Designing a minibinder for a Leucobacter Fe-S oxidoreductase

We start with a helical minibinder of 65 residues, which lays its fourth helix across strands of our target, an Fe-S oxidoreductase from Leucobacter. All the complexes are computed models, and every binding outcome is a prediction drawn from them.

Target sequence: MQLGTRWRVGQPPHASVPGALLPLIAAAERQHPEASAWTLTWLEGRPRCALDDLLLVTLDGTESLRASADAPDEDDDDWLS

Starting binder: SKKEAIEKVLESFLKEGVITEDQLKEFKKARGSKEMIEFLFKIRDNFKKNGYSIQLKILIRYVRN

Computed backbone of the complex, before any changes:
């Protein structure tokens, strides 16, 4: 069983990706020509499309995924991006 | 709730053998966002070894938001 769905930048997004995300996905690929792959994850029945470790595209908008935003204030581990 | 949403994702990882039943039980004891994030960091090597690092980042970010 596959957890999440992946496709390469430059290929049509997986058929399960909602159409409302397609313009946002295309824009993100233009913004990040260095990126290679997308990962789709569903949380609470809502899609989350990650472009490598750079961006998260959702129906609510686009957010950065860079590692410094993932470290909680109380954590003292070396978390890598 | 966020915790329930993450439990469903972790159940899928349990089925694939990425985590154990004991690890899922430990997550169910987490109280609030801080303890959930601490758990996700504790199992990060399980995710990295199995190629799910991006999914783990998504979960951590989901808890923080």
């Amino acid at each position: 069983m596959q957890l999440g769905t992946r496709w390469r930048v430059g290929q049509p997004p997986h058929a399960s990706v909602p159409g409302a995300l397609l313009p946002l996905i295309a824009a993100a690929e233009r913004q990040h020509p260095e990126a290679s792959a997308w990962t789709l994850t569903w949380l609470e029945g809502r899609p989350r499309c990650a472009l490598d470790d750079l961006l998260l595209v959702t129906l609510d908008g686009t957010e950065s995924l860079r590692a410094s935003a993932d470290a909680p204030d109380e954590d003292d581990d070396d978390w890598l991006s | 709730s966020k915790k329930e949403a993450i439990e469903k994702v972790l159940e899928s990882f349990l089925k694939e053998g990425v985590i154990t039943e004991d690890q899922l039980k430990e997550f169910k004891k987490a109280r609030g966002s801080k303890e959930m994030i601490e758990f996700l960091f504790k199992i990060r090597d399980n995710f990295k070894k199995n190629g799910y690092s991006i999914q783990l980042k998504i979960l951590i970010r989901y808890v923080r938001n």

On helix 4, binder Ile54, Ile58 and Leu59 cover target Thr39, Thr41, Leu43, Ala50 and Leu56, while Arg61 and Tyr62 reach target Glu63 and Glu44. Helix 1 leans on target Leu3, and helix 3 on target Trp79. Each mutant is made from the best design so far, the reference, and its mutation is kept only if the mutant is favored.

1. We begin with E16S, in helix 1, where the glutamate rests against target Leu3. The calculation has no preference. Serine keeps that contact, though binder Gln55 loses its hydrogen bond to the Leu3 backbone.

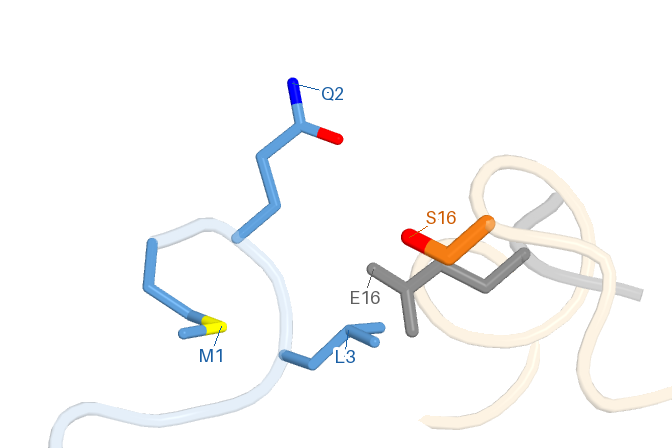
E16S, with the old side chain gray, the new one orange, and target Met1, Gln2 and Leu3 blue. Dashes in these pictures mark polar contacts in a single prediction; the text follows the consensus of the predictions, so the two can differ.

2. R61H replaces a helix 4 arginine that forms a salt bridge with target Glu63, touches Leu65 and hydrogen-bonds to the Ser64 backbone. This mutant is more likely to bind, by the model, and becomes the reference. Histidine hydrogen-bonds to Glu63 and adds packing on target Leu56 and Ser68, while binder Arg64 bonds to the Ser68 backbone. A shorter, largely neutral side chain probably suits this partly hydrophobic patch.

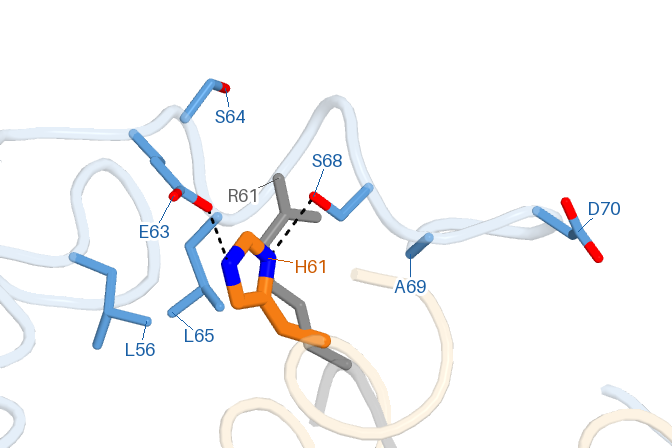
R61H among target Leu56, Glu63, Leu65 and Ser68.

3. In helix 3, R44K changes an arginine that only grazes target Asp73, Asp75 and Trp79. The mutant is neither favored nor disfavored. Lysine finds no lasting contact, and there seems to be little to lose.

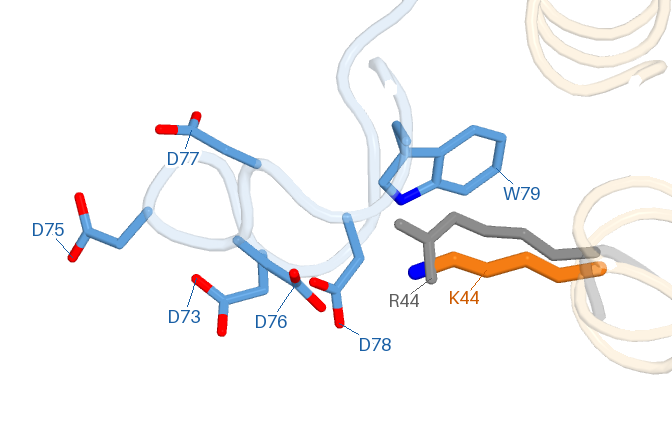
R44K near target Asp73, Asp75 and Trp79.

4. Binder Gln55, in helix 4, hydrogen-bonds to the backbone of target Leu3 and touches Thr39. With Q55L, binding is about as likely, by the model. Leucine lies against target Leu3 and Thr41, so added packing may offset the lost bond.

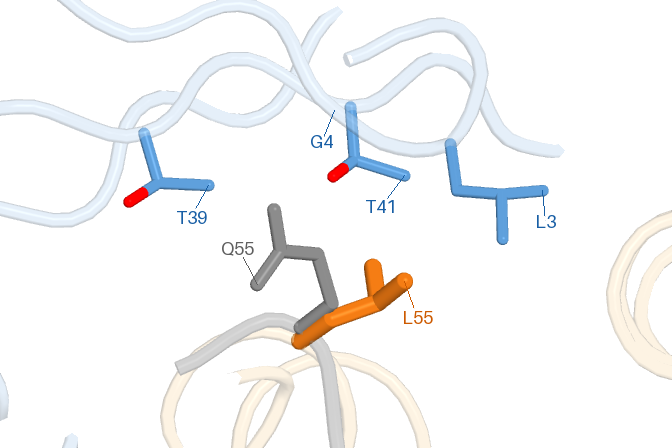
Q55L with target Leu3, Thr39 and Thr41.

5. F41L removes a helix 3 ring that sits against target Trp79. The calculation rates the two designs alike. Leucine makes no stable contact, but binder Ile58 gains one with target Thr41, which may compensate.

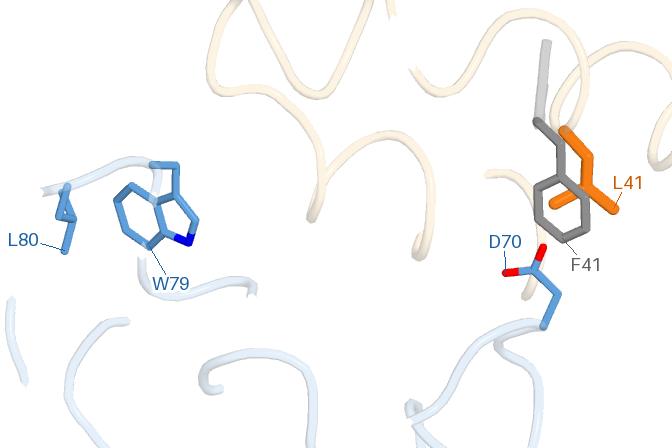
F41L near target Asp70, Trp79 and Leu80.

6. Near the end of helix 4, R64K alters an arginine that touches target Ser68 and bonds to its backbone. The model finds binding no more or less likely. Lysine gives up the packing but preserves the hydrogen bond and the charge, which is apparently enough.

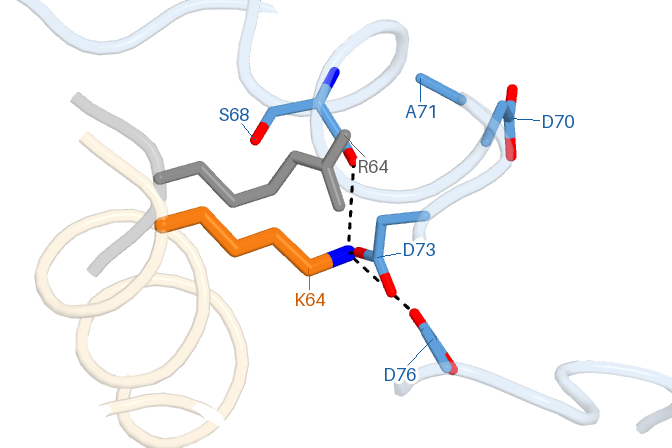
R64K with target Ser68, Asp70 and Ala71.

7. K42R exchanges a helix 3 lysine that has no regular partner on the target. Neither version is favored by the calculation. Arginine finds no partner either.

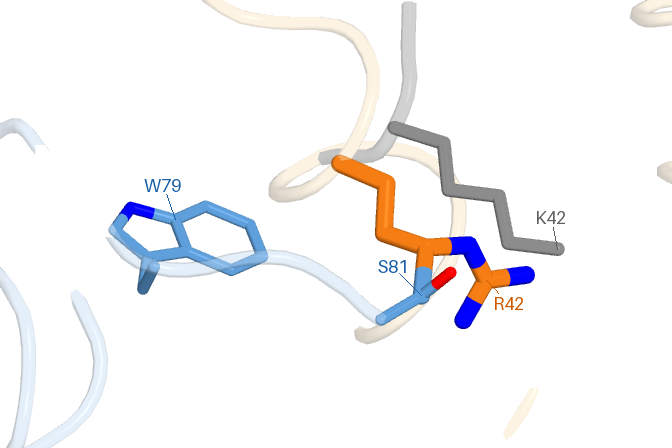
K42R with target Trp79 and Ser81.

8. Back in helix 1, S12L enlarges a serine that touches target Leu3. Predicted binding stays about level. Leucine reaches target Met1 as well as Leu3, but packing against a chain end that may be mobile perhaps counts for little.

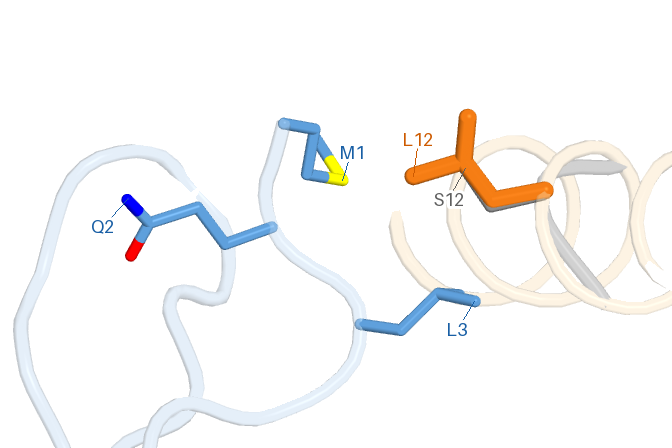
S12L beside target Met1, Gln2 and Leu3, with the old binder laid onto the new pose.

9. K42E reverses the charge of binder Lys42, which makes no sustained target contact. The calculation is indifferent. Glutamate also stays clear, suggesting that charge matters little this far from the interface.

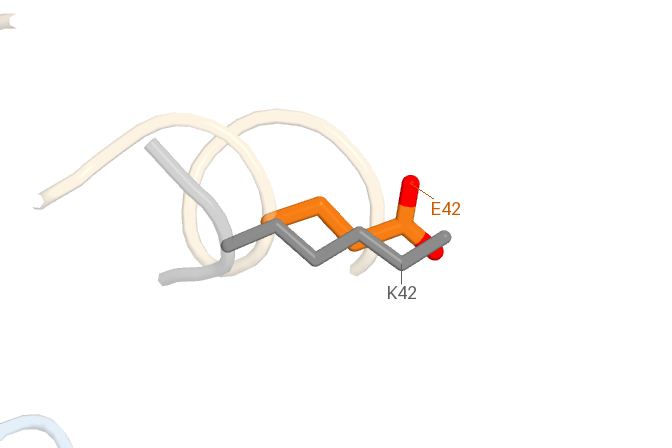
K42E, with no target residue close enough to draw.

10. K57I replaces a helix 4 lysine that forms a salt bridge with target Asp53. By the model, this mutant is about as likely to bind as the reference. Isoleucine contacts target Leu65, Ser68 and Ala69 instead, while binder Ile58 loses touch with target Leu56. Gains and losses plausibly cancel.

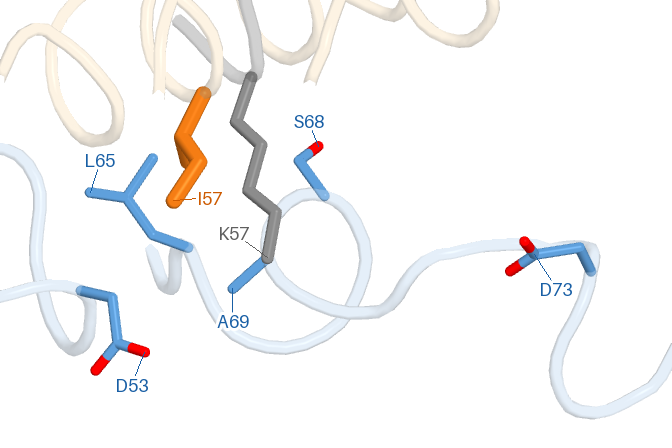
K57I with target Asp53, Leu65, Ser68 and Ala69.

11. I37V trims a helix 3 isoleucine with no consistent hold on the target. The calculation leans neither way. Valine also stays out of contact, so the missing carbon probably costs nothing.

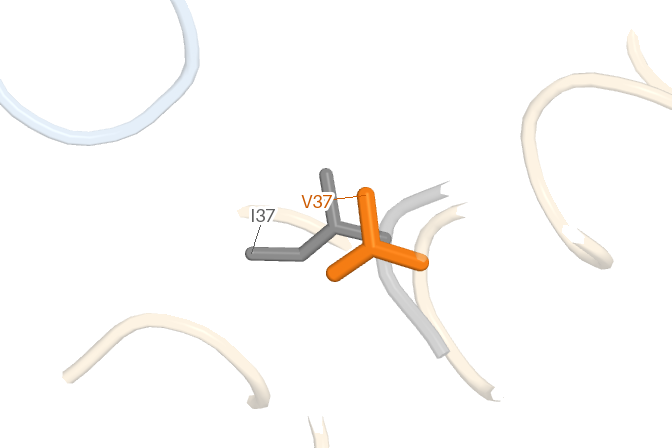
I37V, with no target residue within drawing range.

12. Binder His61 hydrogen-bonds to target Glu63 and lies against Leu56, Leu65 and Ser68. The mutation H61N leaves the modeled likelihood of binding much the same. Asparagine retains the Glu63 bond and the Leu65 contact, so the ring itself appears dispensable.

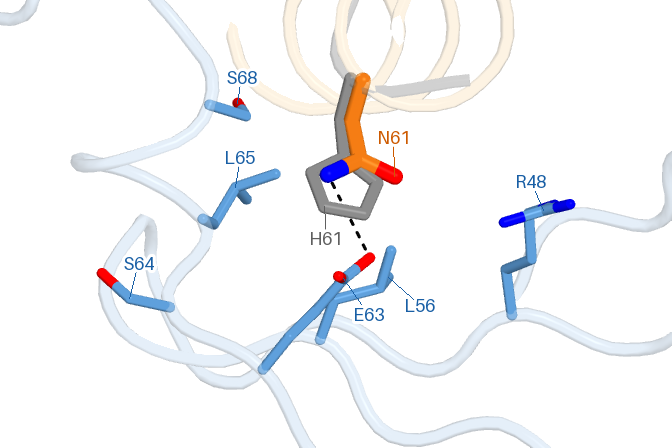
H61N among target Leu56, Glu63, Leu65 and Ser68.

13. K48H changes a helix 3 lysine that has no settled target contact in the reference. The calculation favors neither design. Histidine does not engage the target either, which likely explains the tie.

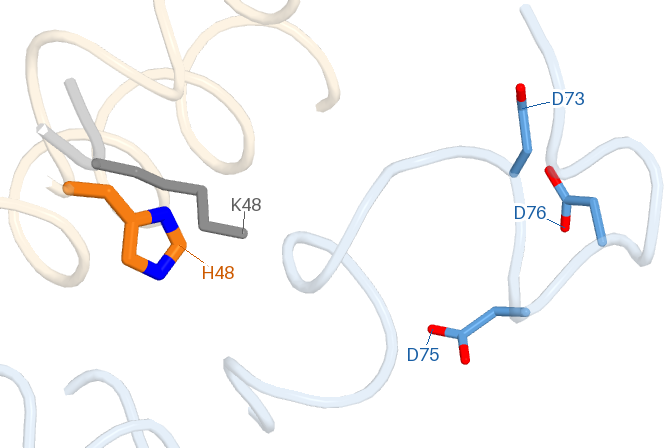
K48H near target Asp73, Asp75 and Asp76.

14. In helix 1, V9Q replaces a valine that just brushes target Leu3, Trp42 and Leu43. The mutant is favored by the calculation, and we carry it forward. Glutamine hydrogen-bonds to the Trp42 backbone and rests on Leu43. Its longer reach and amide tip probably anchor helix 1 to this target strand.

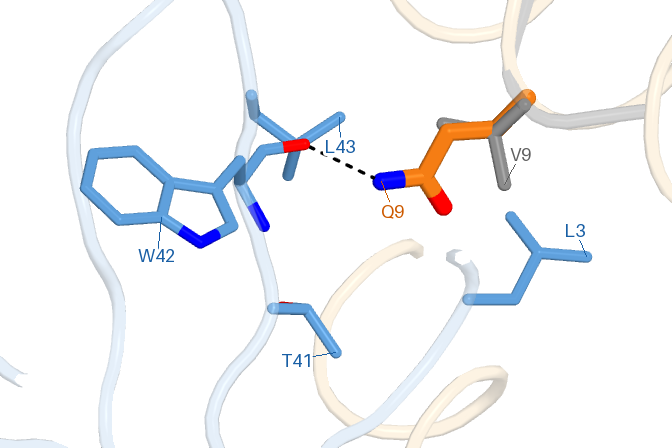
V9Q with target Leu3, Thr41, Trp42 and Leu43.

15. H61L puts a hydrocarbon side chain where the binder's histidine bonds to target Glu63 and touches Leu56, Leu65 and Ser68. The model sees no real difference. Leucine contacts all four, and binder Asn65 picks up a bond to Glu63, possibly covering for the one lost.

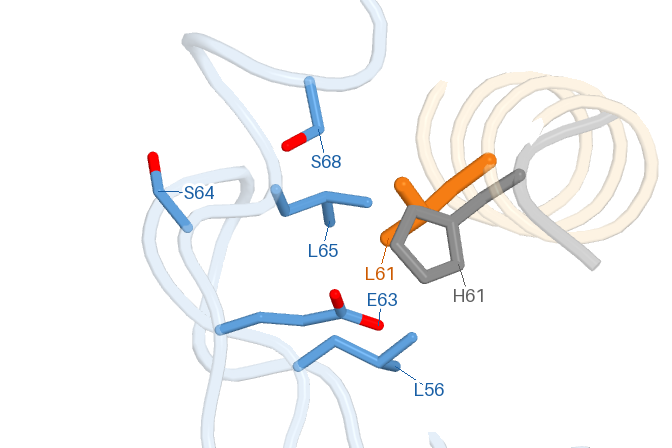
H61L among target Leu56, Glu63, Leu65 and Ser68.

16. K57L replaces the helix 4 lysine, which now touches target Leu65 as well as pairing with Asp53. This mutant is far more likely to bind, by the model, and takes over as the reference. Leucine stays against Asp53 while covering target Leu65, Ser68 and Ala69. Binder Phe41 also meets target Pro72, and binder His61 and Arg64 gain hydrogen bonds to target Ser68 and the Ala67 backbone, respectively. Since isoleucine brings no gain, shape probably matters beyond hydrophobicity, although that mutant comes from an earlier reference.

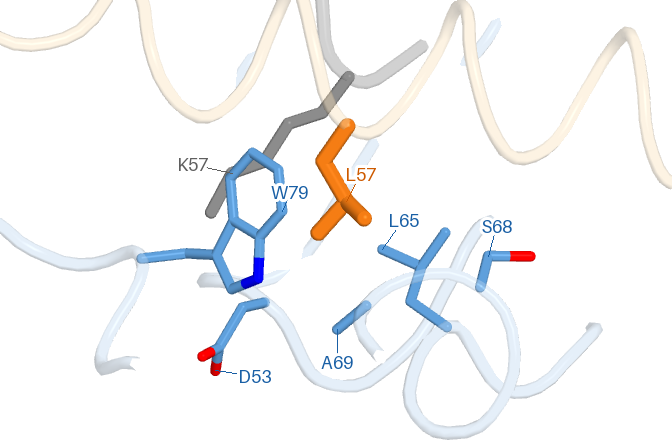
K57L with target Asp53, Leu65, Ser68, Ala69 and Trp79.

17. Binder His61 now hydrogen-bonds to both target Glu63 and Ser68, and H61E makes it a glutamate. The calculation strongly disfavors this, so histidine stays. Packing on target Leu56, Leu65 and Ser68 survives, but both bonds vanish and a negative charge sits beside Glu63. Given that leucine is tolerated, repulsion is the likelier cause.

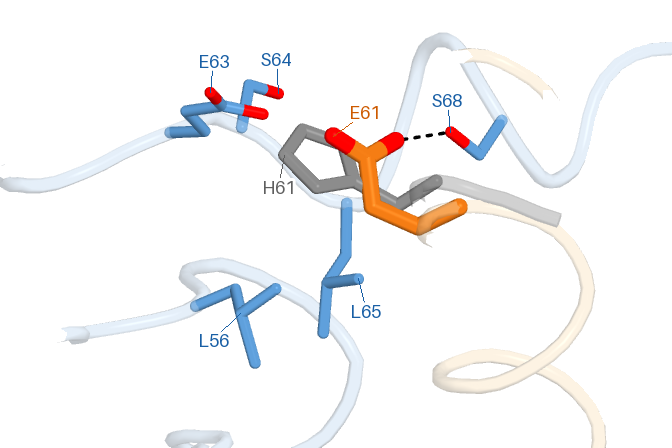
H61E among target Leu56, Glu63, Leu65 and Ser68.

18. Y62R replaces a helix 4 tyrosine that lies against target Leu43, Glu44 and Arg48 and hydrogen-bonds to Glu44. The calculation favors the mutant, making it the reference. Arginine keeps the Leu43 contact and forms a salt bridge with Glu44. That pairing seems to outweigh both the nearby positive charge of target Arg48 and the loss of binder Arg64's bonds to the target backbone at Ala67 and Ser68.

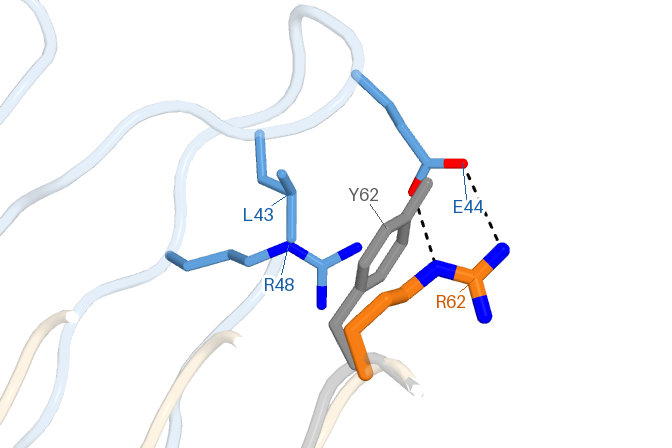
Y62R with target Leu43, Glu44 and Arg48.

The best design combines V9Q, K57L, R61H and Y62R. By the model, it is far more likely to bind than the starting design, and its interface is predicted with confidence.

Final binder: SKKEAIEKQLESFLKEGVITEDQLKEFKKARGSKEMIEFLFKIRDNFKKNGYSIQLLILIHRVRN

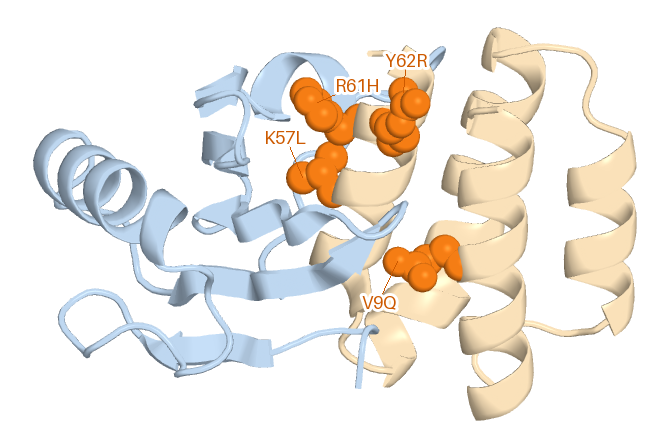
The final complex, with the target pale blue, the binder pale orange, and side chains that differ from the start as orange spheres.

So what does this target want? The predictions favor an interface carried by binder helix 4, with Ile54, Ile58 and Leu59, none of them mutated here, lying across the target's strands. The largest predicted gain comes from leucine at position 57, against target Leu65, Ser68 and Ala69. At binder position 61, a moderately sized neutral side chain is preferred, with histidine, asparagine and leucine faring alike. The calculation also favors arginine at 62 to pair with target Glu44, and glutamine at 9 to reach the backbone of target Trp42.

The mutations tried at binder positions 12, 16, 37, 41, 42, 44, 48, 55 and 64 make little predicted difference. What the predictions advise against is treating isoleucine as a stand-in for leucine at 57, keeping the long arginine at 61 and, above all, placing a negative charge there, beside target Glu63.